# Side-chain preferences of an antibody Fv modelled against a Kineococcus restriction endonuclease subunit S

The target was restriction endonuclease subunit S from Kineococcus, possibly a single domain of it.

Target sequence: MPPPGAGEWQADAVTWLLDQAPPEFRSYAVVRHHPLLLAWLVAHHVRAQQEALRAARSTARRDLSQELPPEVAPRLFDVLDREELRLRRLARAVDLLEQAVRGRRFVPRM

Starting Fv, with VH and VL each numbered sequentially: VH: EVQLVESGGGLVQPGGSLRLSCAASGFILKYEGIHWVRQAPGKGLEWVGAIHPFVGYTNYADSVKGRFTISADTSKNTAYLQMNSLRAEDTAVYYCARFGNRRSGTGFAYWGQGTLVTVSS VL: DIQMTQSPSSLSASVGDRVTITCRASQVISNRLAWYQQKPGKAPKLLIYAASSLQSGVPSRFSGSGSGTDFTLTISSLQPEDFATYYCQQSRSTPYTFGQGTKVEIK

Computed backbone of the complex, before any changes:
């Protein structure tokens, strides 16, 4: 499969996607040349994090808050909320980048 | 499937340092508390400390406070135990452990195989 | 710190015996107590959590009872694979202390 087009925004997109992914993705040469595959893999990684966070929130509501010391436990849900928002924004950014790589959206500002 | 694998144990002189790793798979370590538990040869279990990467909190048993540091690299899904100023009484098998989900969240449902640290001249 | 005291330190028993191990906390820990089994060279295995709840995959001959400060692990009919060391542990407050262990040996 040929490498992505010569446009620098696609190279920047690949770099940004790799920054969001587990470090081992940098060692997979195939993902550097296939930005749609990389976007798909990163989207799945973000979804796995969202699912893990949802599980952590459910556990925290029932059980985990008593494991942590009193000064930390009350802010647990604030931290969960902040992380949920971060992941939601990240998932949206990956989706927009995937659409741009497909040629369905305007090129993101770099 | 949840797995924890410790590594980095070995022989070290008193006063020396050693770093243990706890590689996690089957779950995202960032959102879980990872605990270290040790067992001296022929002795019982002793809780050493914990890290909660998501909350940014660490806690230590008094016996190791100031000498041991627990950290995590969430991008590598790995927790670490940095042991400094080692003493003979730190000789033990070191386990990493995680609480169970849901109802079993009050017990360590997941353990690694352990890694042996020997502190001897 | 909450101290956990197990009794007995060791016992000898035959296959089929009913075995009872006790654990006392120095402070009220409600139901924040777990029981573990450990065989030589292996990591501990969770048997009971929340004082009386059986961990998934653990045989029903294992049961836990008690609350507050006094807890009991019971093996209703000892099997050959049950010869091991058993530990209680509180998870009410850090440090999460363990009992000293109870070695169950073949008679």
């Amino acid at each position: 499969m040929p490498p992505p087009g010569a446009g620098e925004w696609q190279a920047d997109a690949v770099t940004w996607l790799l920054d969001q992914a587990p470090p081992e993705f940098r060692s997979y040469a195939v993902v550097r040349h296939h930005p749609l595959l990389l976007a798909w893999l990163v989207a799945h990684h973000v979804r796995a994090q969202q699912e893990a966070l949802r599980a952590a929130r459910s556990t925290a509501r029932r059980d985990l808050s008593q494991e942590l010391p009193p000064e930390v436990a009350p802010r647990l849900f604030d931290v969960l909320d902040r992380e949920e928002l971060r992941l939601r924004r990240l998932a949206r950014a990956v989706d927009l980048l995937e659409q741009a790589v497909r040629g369905r959206r305007f090129v993101p500002r770099m | 499937e949840v797995q924890l694998v410790e590594s980095g144990g070995g022989l070290v002189q008193p006063g020396g340092s050693l770093r243990l790793s706890c590689a996690a798979s089957g779950f995202i370590l960032k959102y879980e508390g990872i605990h270290w538990v040790r067992q001296a040869p022929g002795k019982g279990l002793e809780w050493v400390g914990a890290i909660h990467p998501f909350v940014g909190y660490t806690n230590y048993a008094d016996s190791v406070k100031g000498r041991f540091t627990i950290s995590a690299d969430t991008s590598k899904n790995t927790a670490y135990l940095q042991m400094n100023s080692l003493r003979a009484e730190d000789t033990a098998v070191y386990y990493c452990a995680r609480f169970g989900n849901r109802r079993s969240g009050t017990g360590f449902a997941y353990w690694g195989q352990g890694t042996l640290v020997t502190v001897s001249s | 710190d909450i101290q956990m005291t197990q009794s007995p330190s060791s016992l000898s028993a035959s296959v089929g015996d009913r075995v009872t191990i006790t654990c006392r906390a120095s402070q009220v820990i409600s139901n924040r107590l777990a029981w573990y089994q450990q065989k030589p060279g292996k990591a501990p295995k969770l048997l009971i959590y929340a004082a009386s709840s059986l961990q998934s995959g653990v045989p029903s001959r294992f049961s836990g009872s008690g609350s507050g400060t006094d807890f009991t692990l019971t093996i209703s009919s000892l099997q050959p694979e049950d010869f091991a060391t058993y530990y209680c542990q509180q998870s009410r407050s850090t440090p999460y202390t363990f009992g000293q262990g109870t070695k169950v040996e073949i008679k």

All structures and changes in binding described here were computed, and none was measured experimentally.

## CDR-H2 and the target loop at Glu67

The first trial made VH His52Arg/Tyr57Phe in the starting Fv, the initial working design. His52 lay against target Glu67, and Tyr57 against the adjoining Leu68 and Pro69. The variant was a poorer predicted binder and could not be placed reliably on the target. Arginine may have been too long for the site despite its complementary charge, but the loss of the tyrosine hydroxyl could equally have been responsible.

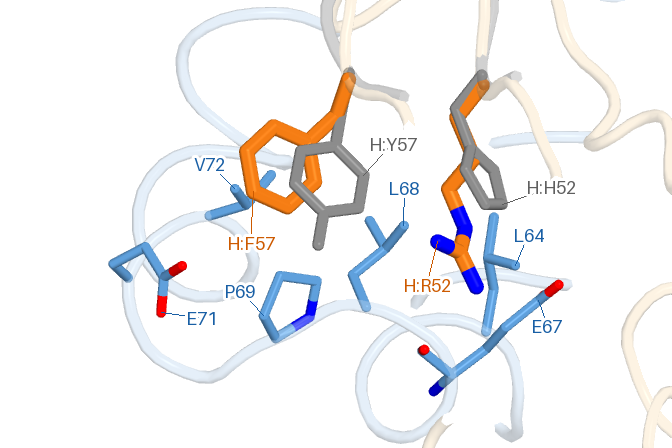
VH His52Arg/Tyr57Phe overlaid on the earlier pose near target Glu67, Leu68 and Pro69, with old side chains in gray, new ones in orange and target residues in blue. Here and below, any dashes link polar atoms that lie close in one sampled model; a bond that most other predictions lack is treated as absent in the text.

VH His52Tyr next changed only the histidine beside target Glu67. The modelled interface deteriorated, and no dependable binding mode emerged. The site probably suited the compact, polar imidazole better than a longer phenolic side chain.

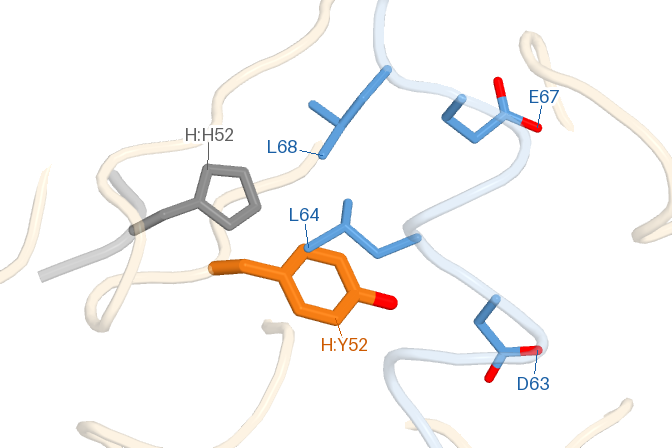
VH His52Tyr with target Asp63, Leu64, Glu67 and Leu68.

VH His52Asp/Phe99Arg replaced the same histidine along with a CDR-H3 phenylalanine that only grazed target Glu67. The pair was predicted to be deleterious, leaving the arrangement of the complex uncertain. Repulsion between Asp52 and the target glutamate was a plausible cause, although the effect of Arg99 could not be separated from it.

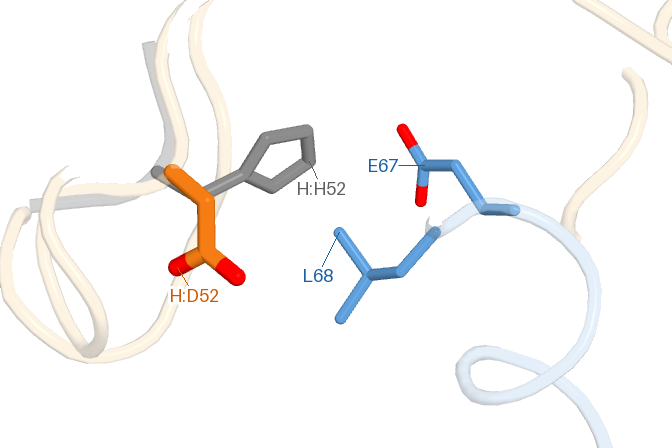
VH His52Asp overlaid on the earlier pose beside target Glu67 and Leu68.

## CDR-H1 and the helices bearing Ala52 and Glu83

VH Tyr31Glu replaced a ring that rested on target Gln49, Ala52, Leu53 and Glu83 and was hydrogen-bonded to Glu83. This gave a poorer predicted binder with no well-defined docking position. Glutamate presumably covered the nonpolar surface badly while bringing negative charge close to Glu83.

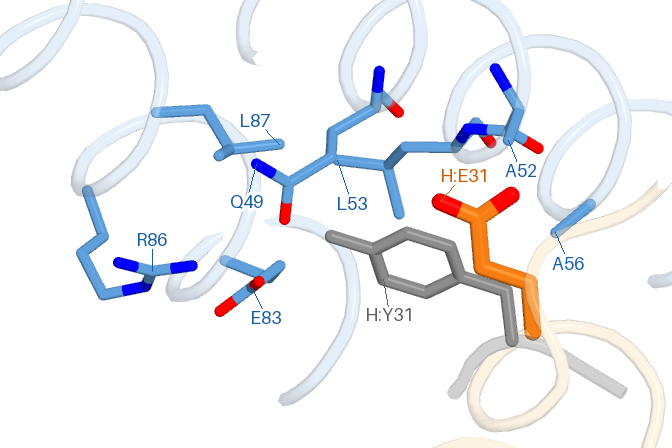
VH Tyr31Glu overlaid on the earlier pose among target Gln49, Ala52, Leu53 and Glu83.

The neighbouring lysine, reversed in charge by VH Lys30Glu, formed a salt bridge with target Glu83 but also lay near the like-charged Arg86. The substitution was predicted to be deleterious, and the Fv no longer settled convincingly on the target. Attraction to Glu83 apparently mattered more than any repulsion from Arg86.

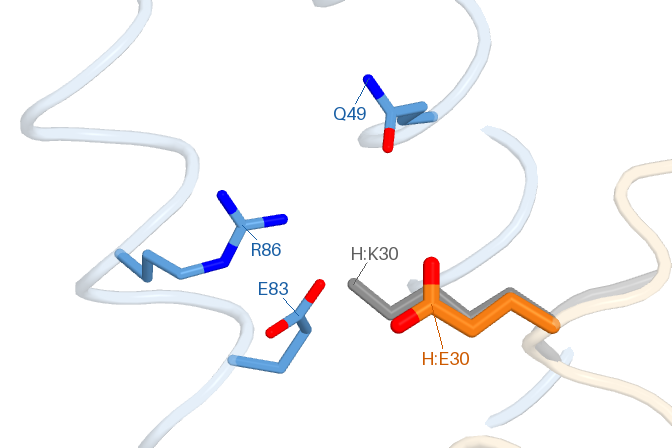
VH Lys30Glu overlaid on the earlier pose near target Gln49, Glu83 and Arg86.

## Aromatic contacts and their surroundings

VH Tyr57Pro removed the ring lying across target Leu68 and Pro69. The modelled interface deteriorated, and its geometry became uncertain. Proline has little reach and restricts the backbone, so it may have both uncovered the target loop and distorted CDR-H2.

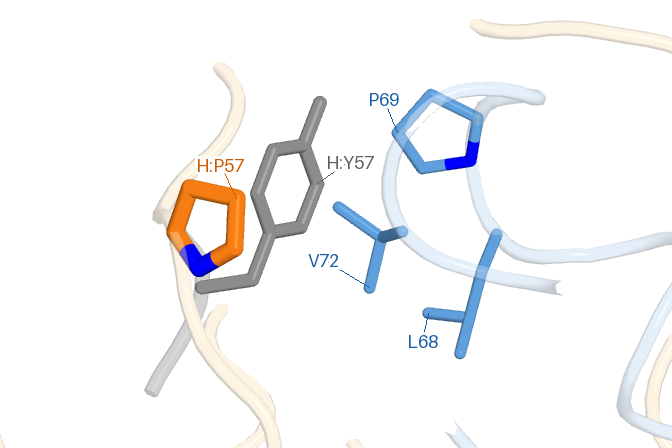
VH Tyr57Pro overlaid on the earlier pose beside target Leu68, Pro69 and Val72.

VH Tyr31Thr/Arg102Asn altered the tyrosine spanning target Gln49, Ala52, Leu53 and Glu83, together with an arginine in marginal contact with target Thr59, Arg62 and Asp63. A poorer predicted binder resulted, without a trustworthy model of the complex. Threonine was probably too short to bridge the helices, though Asn102 may have contributed.

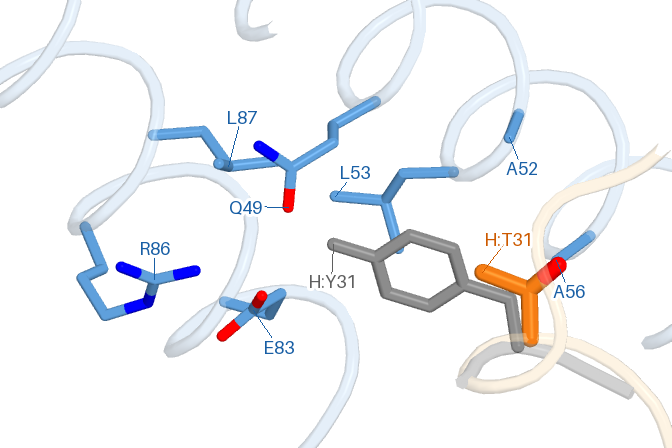
VH Tyr31Thr overlaid on the earlier pose among target Gln49, Ala52, Leu53 and Glu83.

In VH His35Asn/Tyr57Gly, the original histidine was hydrogen-bonded to target Glu67 and the tyrosine covered Leu68 and Pro69. The combination was predicted to be deleterious, and no clear binding orientation was found. Asparagine may have fallen short of the glutamate, and glycine offered no side chain for packing; either could have explained the result.

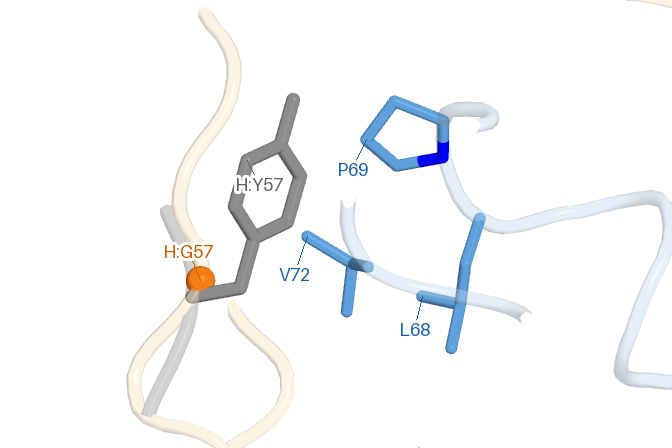
VH Tyr57Gly overlaid on the earlier pose beside target Leu68, Pro69 and Val72.

The next trial paired VH Tyr57Glu with VL Tyr96Trp, replacing the tyrosines against target Leu68 and Pro69 and against target Glu67, respectively. The modelled interface deteriorated, with no reliable placement of the Fv. A carboxylate seemed ill suited to the nonpolar part of the loop, and tryptophan may have crowded Glu67, but neither was tested alone.

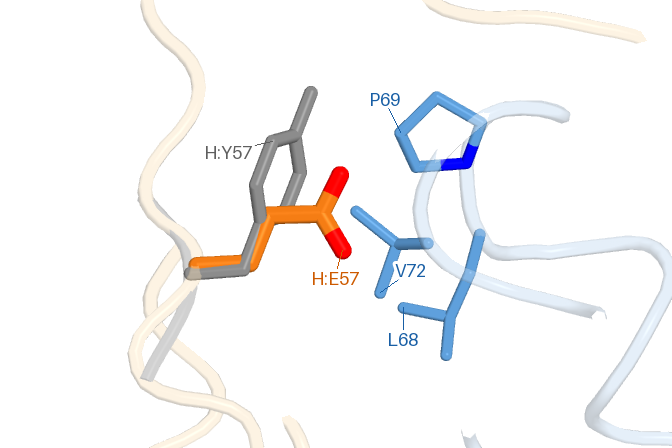
VH Tyr57Glu overlaid on the earlier pose beside target Leu68, Pro69 and Val72.

## CDR-H3 and the aliphatic contacts of CDR-H1 and CDR-H2

VH Phe99Lys introduced a flexible cation where the phenylalanine had scarcely reached target Glu67. The variant was a better predicted binder and became the working design. Lys99 formed a salt bridge with Glu67, hydrogen-bonded to target Gln66 and lay along target Arg62, while VH Ile28 lost contact with target Ala48. The new polar bonds evidently outweighed the like charge of Arg62. Arginine at this position had been tried only alongside VH His52Asp, so its own merit remained unknown.

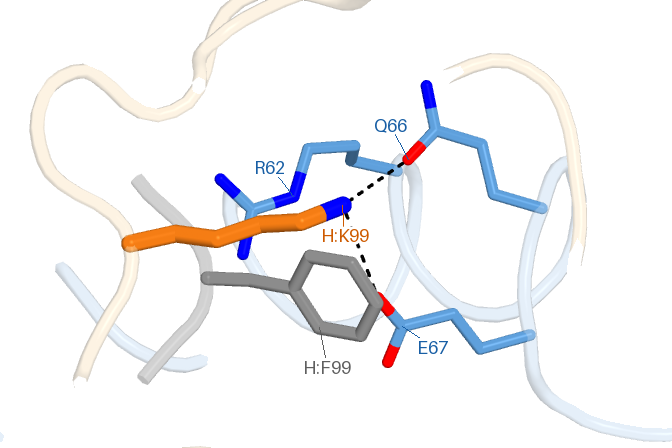
VH Phe99Lys with target Arg62, Gln66 and Glu67.

VH Ile28Ser shortened a side chain that now rested on target Gln49 and Ala52. The change was predicted to be deleterious and left the binding mode unresolved. A small hydroxyl group probably could not replace the branched hydrocarbon against the helix surface.

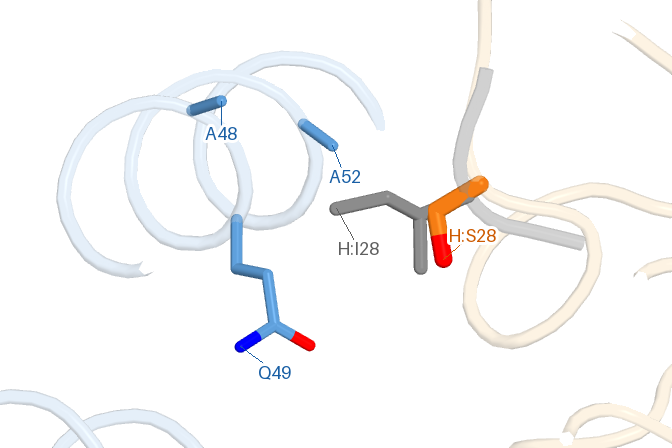
VH Ile28Ser with target Ala48, Gln49 and Ala52.

VH Phe54Leu/Gly105Asp changed a ring contacting target Leu76 and Leu80 and a glycine at the fringe of target Gln66. The modelled interface improved, and both substitutions were carried forward. Leu54 sat against target Val79, Leu80 and Glu83, while VH Asp105 and Arg102 each gained a backbone hydrogen bond with target Arg62. Leucine may have fitted the helix more closely, and aspartate may have steadied CDR-H3, but the gain could not be assigned to either.

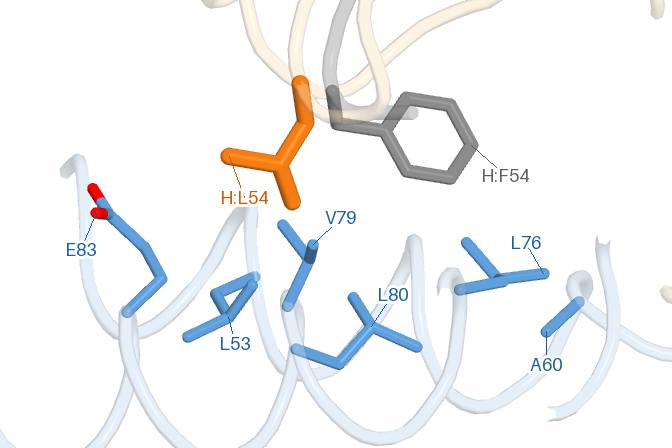
VH Phe54Leu with target Leu76, Val79, Leu80 and Glu83.

VH Val55Phe enlarged a residue that touched target Leu76 and made a backbone hydrogen bond with Arg75. It was predicted to be essentially neutral and was not adopted. Phe55 reached target Leu64, Leu76, Val79 and Leu80, but the bond with Arg75 disappeared and VH Leu54 lost its contact with Leu80. The ring seemed to take over hydrophobic surface from its neighbour, with little net gain.

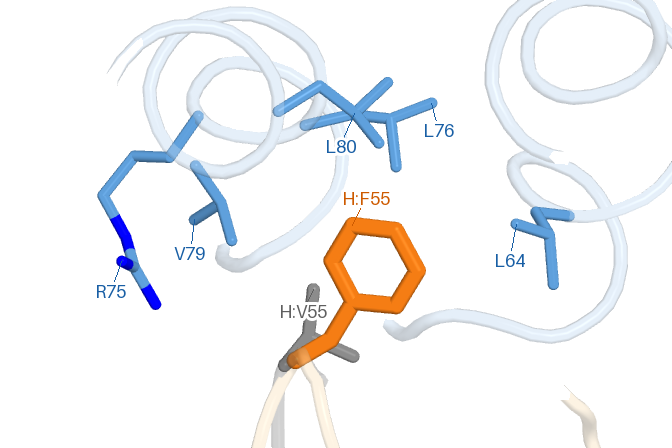
VH Val55Phe with target Leu64, Arg75, Leu76, Val79 and Leu80.

VH Thr106Ser removed a methyl group from a residue that only brushed target Gln66. It yielded a poorer predicted binder. Ser106 made no persistent contact with the target. VH Ser104 gained packing against target Asp63 and VH Lys99 was no longer close to the charge of target Arg62, but the hydrogen bonds from VH His35 to target Glu67 and from VH Val55 to target Arg75 were lost. The threonine's own slight contact did not explain this; its branched side chain may have helped to shape CDR-H3.

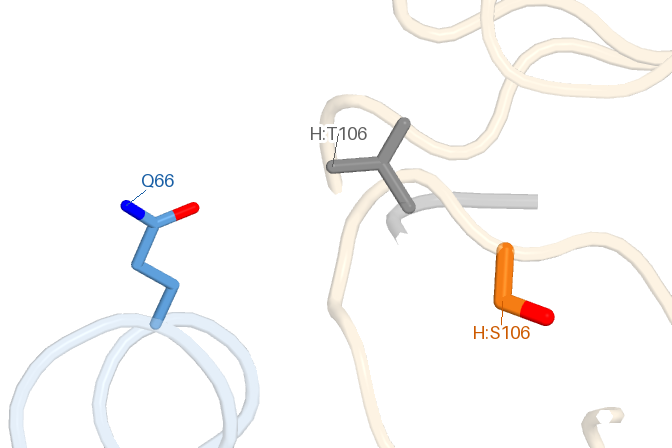
VH Thr106Ser with target Gln66.

## VH position 31 and the contacts at Gln66 and Glu67

VH Tyr31Phe removed the hydroxyl from the ring that lay on target Gln49, Ala52, Leu53 and Glu83 and hydrogen-bonded to Glu83. The substitution was predicted to be beneficial and entered the working design. Phe31 gave up the hydrogen bond but kept the packing and extended it to target Ala56. VH His52 gained contact with target Asp63 and VH Asp105 a backbone hydrogen bond with target Gln66, whereas VH Leu54 drew away from Glu83. Taken with the glutamate and threonine variants, this suggested that a well-seated nonpolar ring mattered more here than hydrogen bonding.

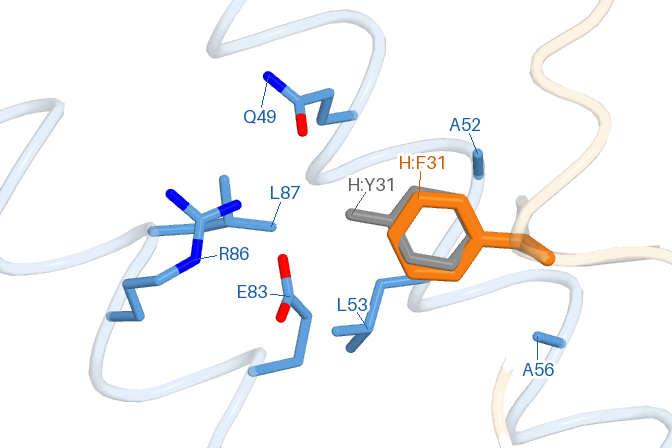
VH Tyr31Phe with target Gln49, Ala52, Leu53, Ala56 and Glu83.

VH Asp105Ser was then combined with VL Tyr96Ile. The aspartate made the backbone hydrogen bond with target Gln66, and the tyrosine both packed against and hydrogen-bonded to target Glu67. The modelled interface deteriorated sharply. Neither new residue held a stable contact, and the interactions of VH Ile28, His35 and His52 with target Ala52, Glu67 and Asp63, respectively, were also lost. Isoleucine could not donate a side-chain hydrogen bond, and serine may have altered the CDR-H3 conformation, but their shares in the loss were not resolved.

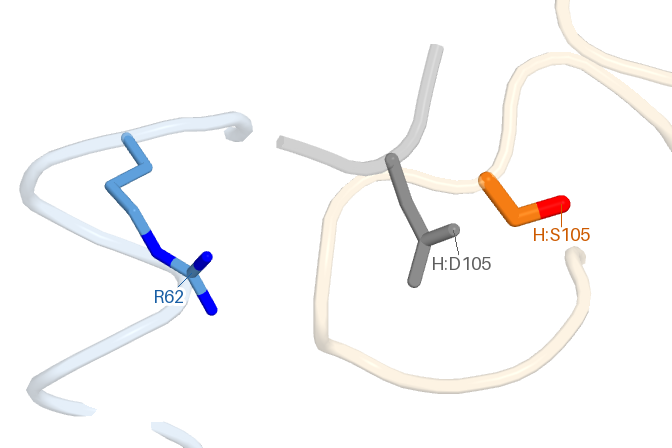
VH Asp105Ser with target Arg62.

VH Phe31Trp enlarged the ring seated on target Gln49, Ala52, Leu53, Ala56 and Glu83. The variant was a much poorer predicted binder. Trp31 kept most of these partners, exchanging Glu83 for target Leu87. Elsewhere, VH Ile28 lost target Ala52, VH Tyr57 lost target Val72, and VH Arg103 lost its hydrogen bond to the backbone of target Ser58. The indole was probably too bulky and shifted the Fv enough to disturb all three VH loops.

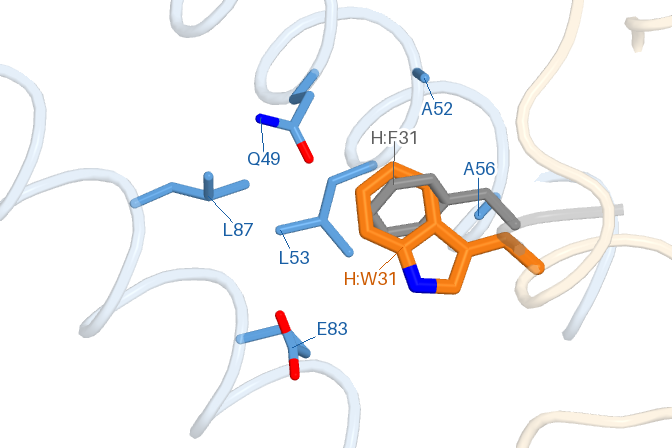
VH Phe31Trp with target Gln49, Ala52, Leu53, Ala56, Glu83 and Leu87.

## The interface as a whole

The best design carried VH Tyr31Phe/Phe54Leu/Phe99Lys/Gly105Asp, with VL unchanged. It was a far better predicted binder than the starting Fv, and its interface was modelled with confidence.

Final Fv: VH: EVQLVESGGGLVQPGGSLRLSCAASGFILKFEGIHWVRQAPGKGLEWVGAIHPLVGYTNYADSVKGRFTISADTSKNTAYLQMNSLRAEDTAVYYCARKGNRRSDTGFAYWGQGTLVTVSS VL: DIQMTQSPSSLSASVGDRVTITCRASQVISNRLAWYQQKPGKAPKLLIYAASSLQSGVPSRFSGSGSGTDFTLTISSLQPEDFATYYCQQSRSTPYTFGQGTKVEIK

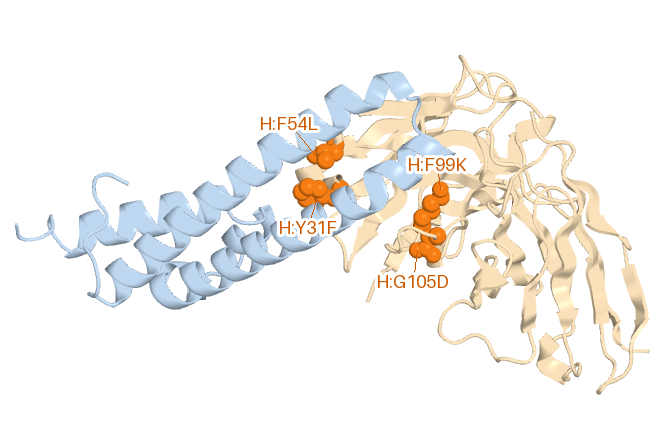
The final complex, with the target in pale blue, the Fv in pale orange and the side chains that differ from the start as orange spheres.

The predictions favored surrounding target Glu67 with hydrogen-bond donors and a positive charge: VH His35, His52 and Lys99, and VL Tyr96. Lysine at VH 99 was beneficial on its own, whereas the support for His35 and Tyr96 came from their contacts and from paired substitutions. Nearby, CDR-H3 made backbone hydrogen bonds with target Arg62 and Gln66, and the models preferred threonine to serine at VH 106.

On the nonpolar surfaces, the predictions favored side chains of matching size. These were isoleucine at VH 28 against target Ala48, Gln49 and Ala52, phenylalanine at VH 31 against the patch around Leu53, and tyrosine at VH 57 over Leu68, Pro69 and Val72. VH Leu54, adopted together with Asp105, covered target Val79 and Leu80, and VH Lys30 supplied a positive partner for target Glu83.

The models argued against acidic residues at VH 30 and 31, serine at VH 28 and proline at VH 57. Extra bulk was not rewarded either: it was predicted to be neutral at VH 55, deleterious at VH 52 and strongly deleterious at VH 31.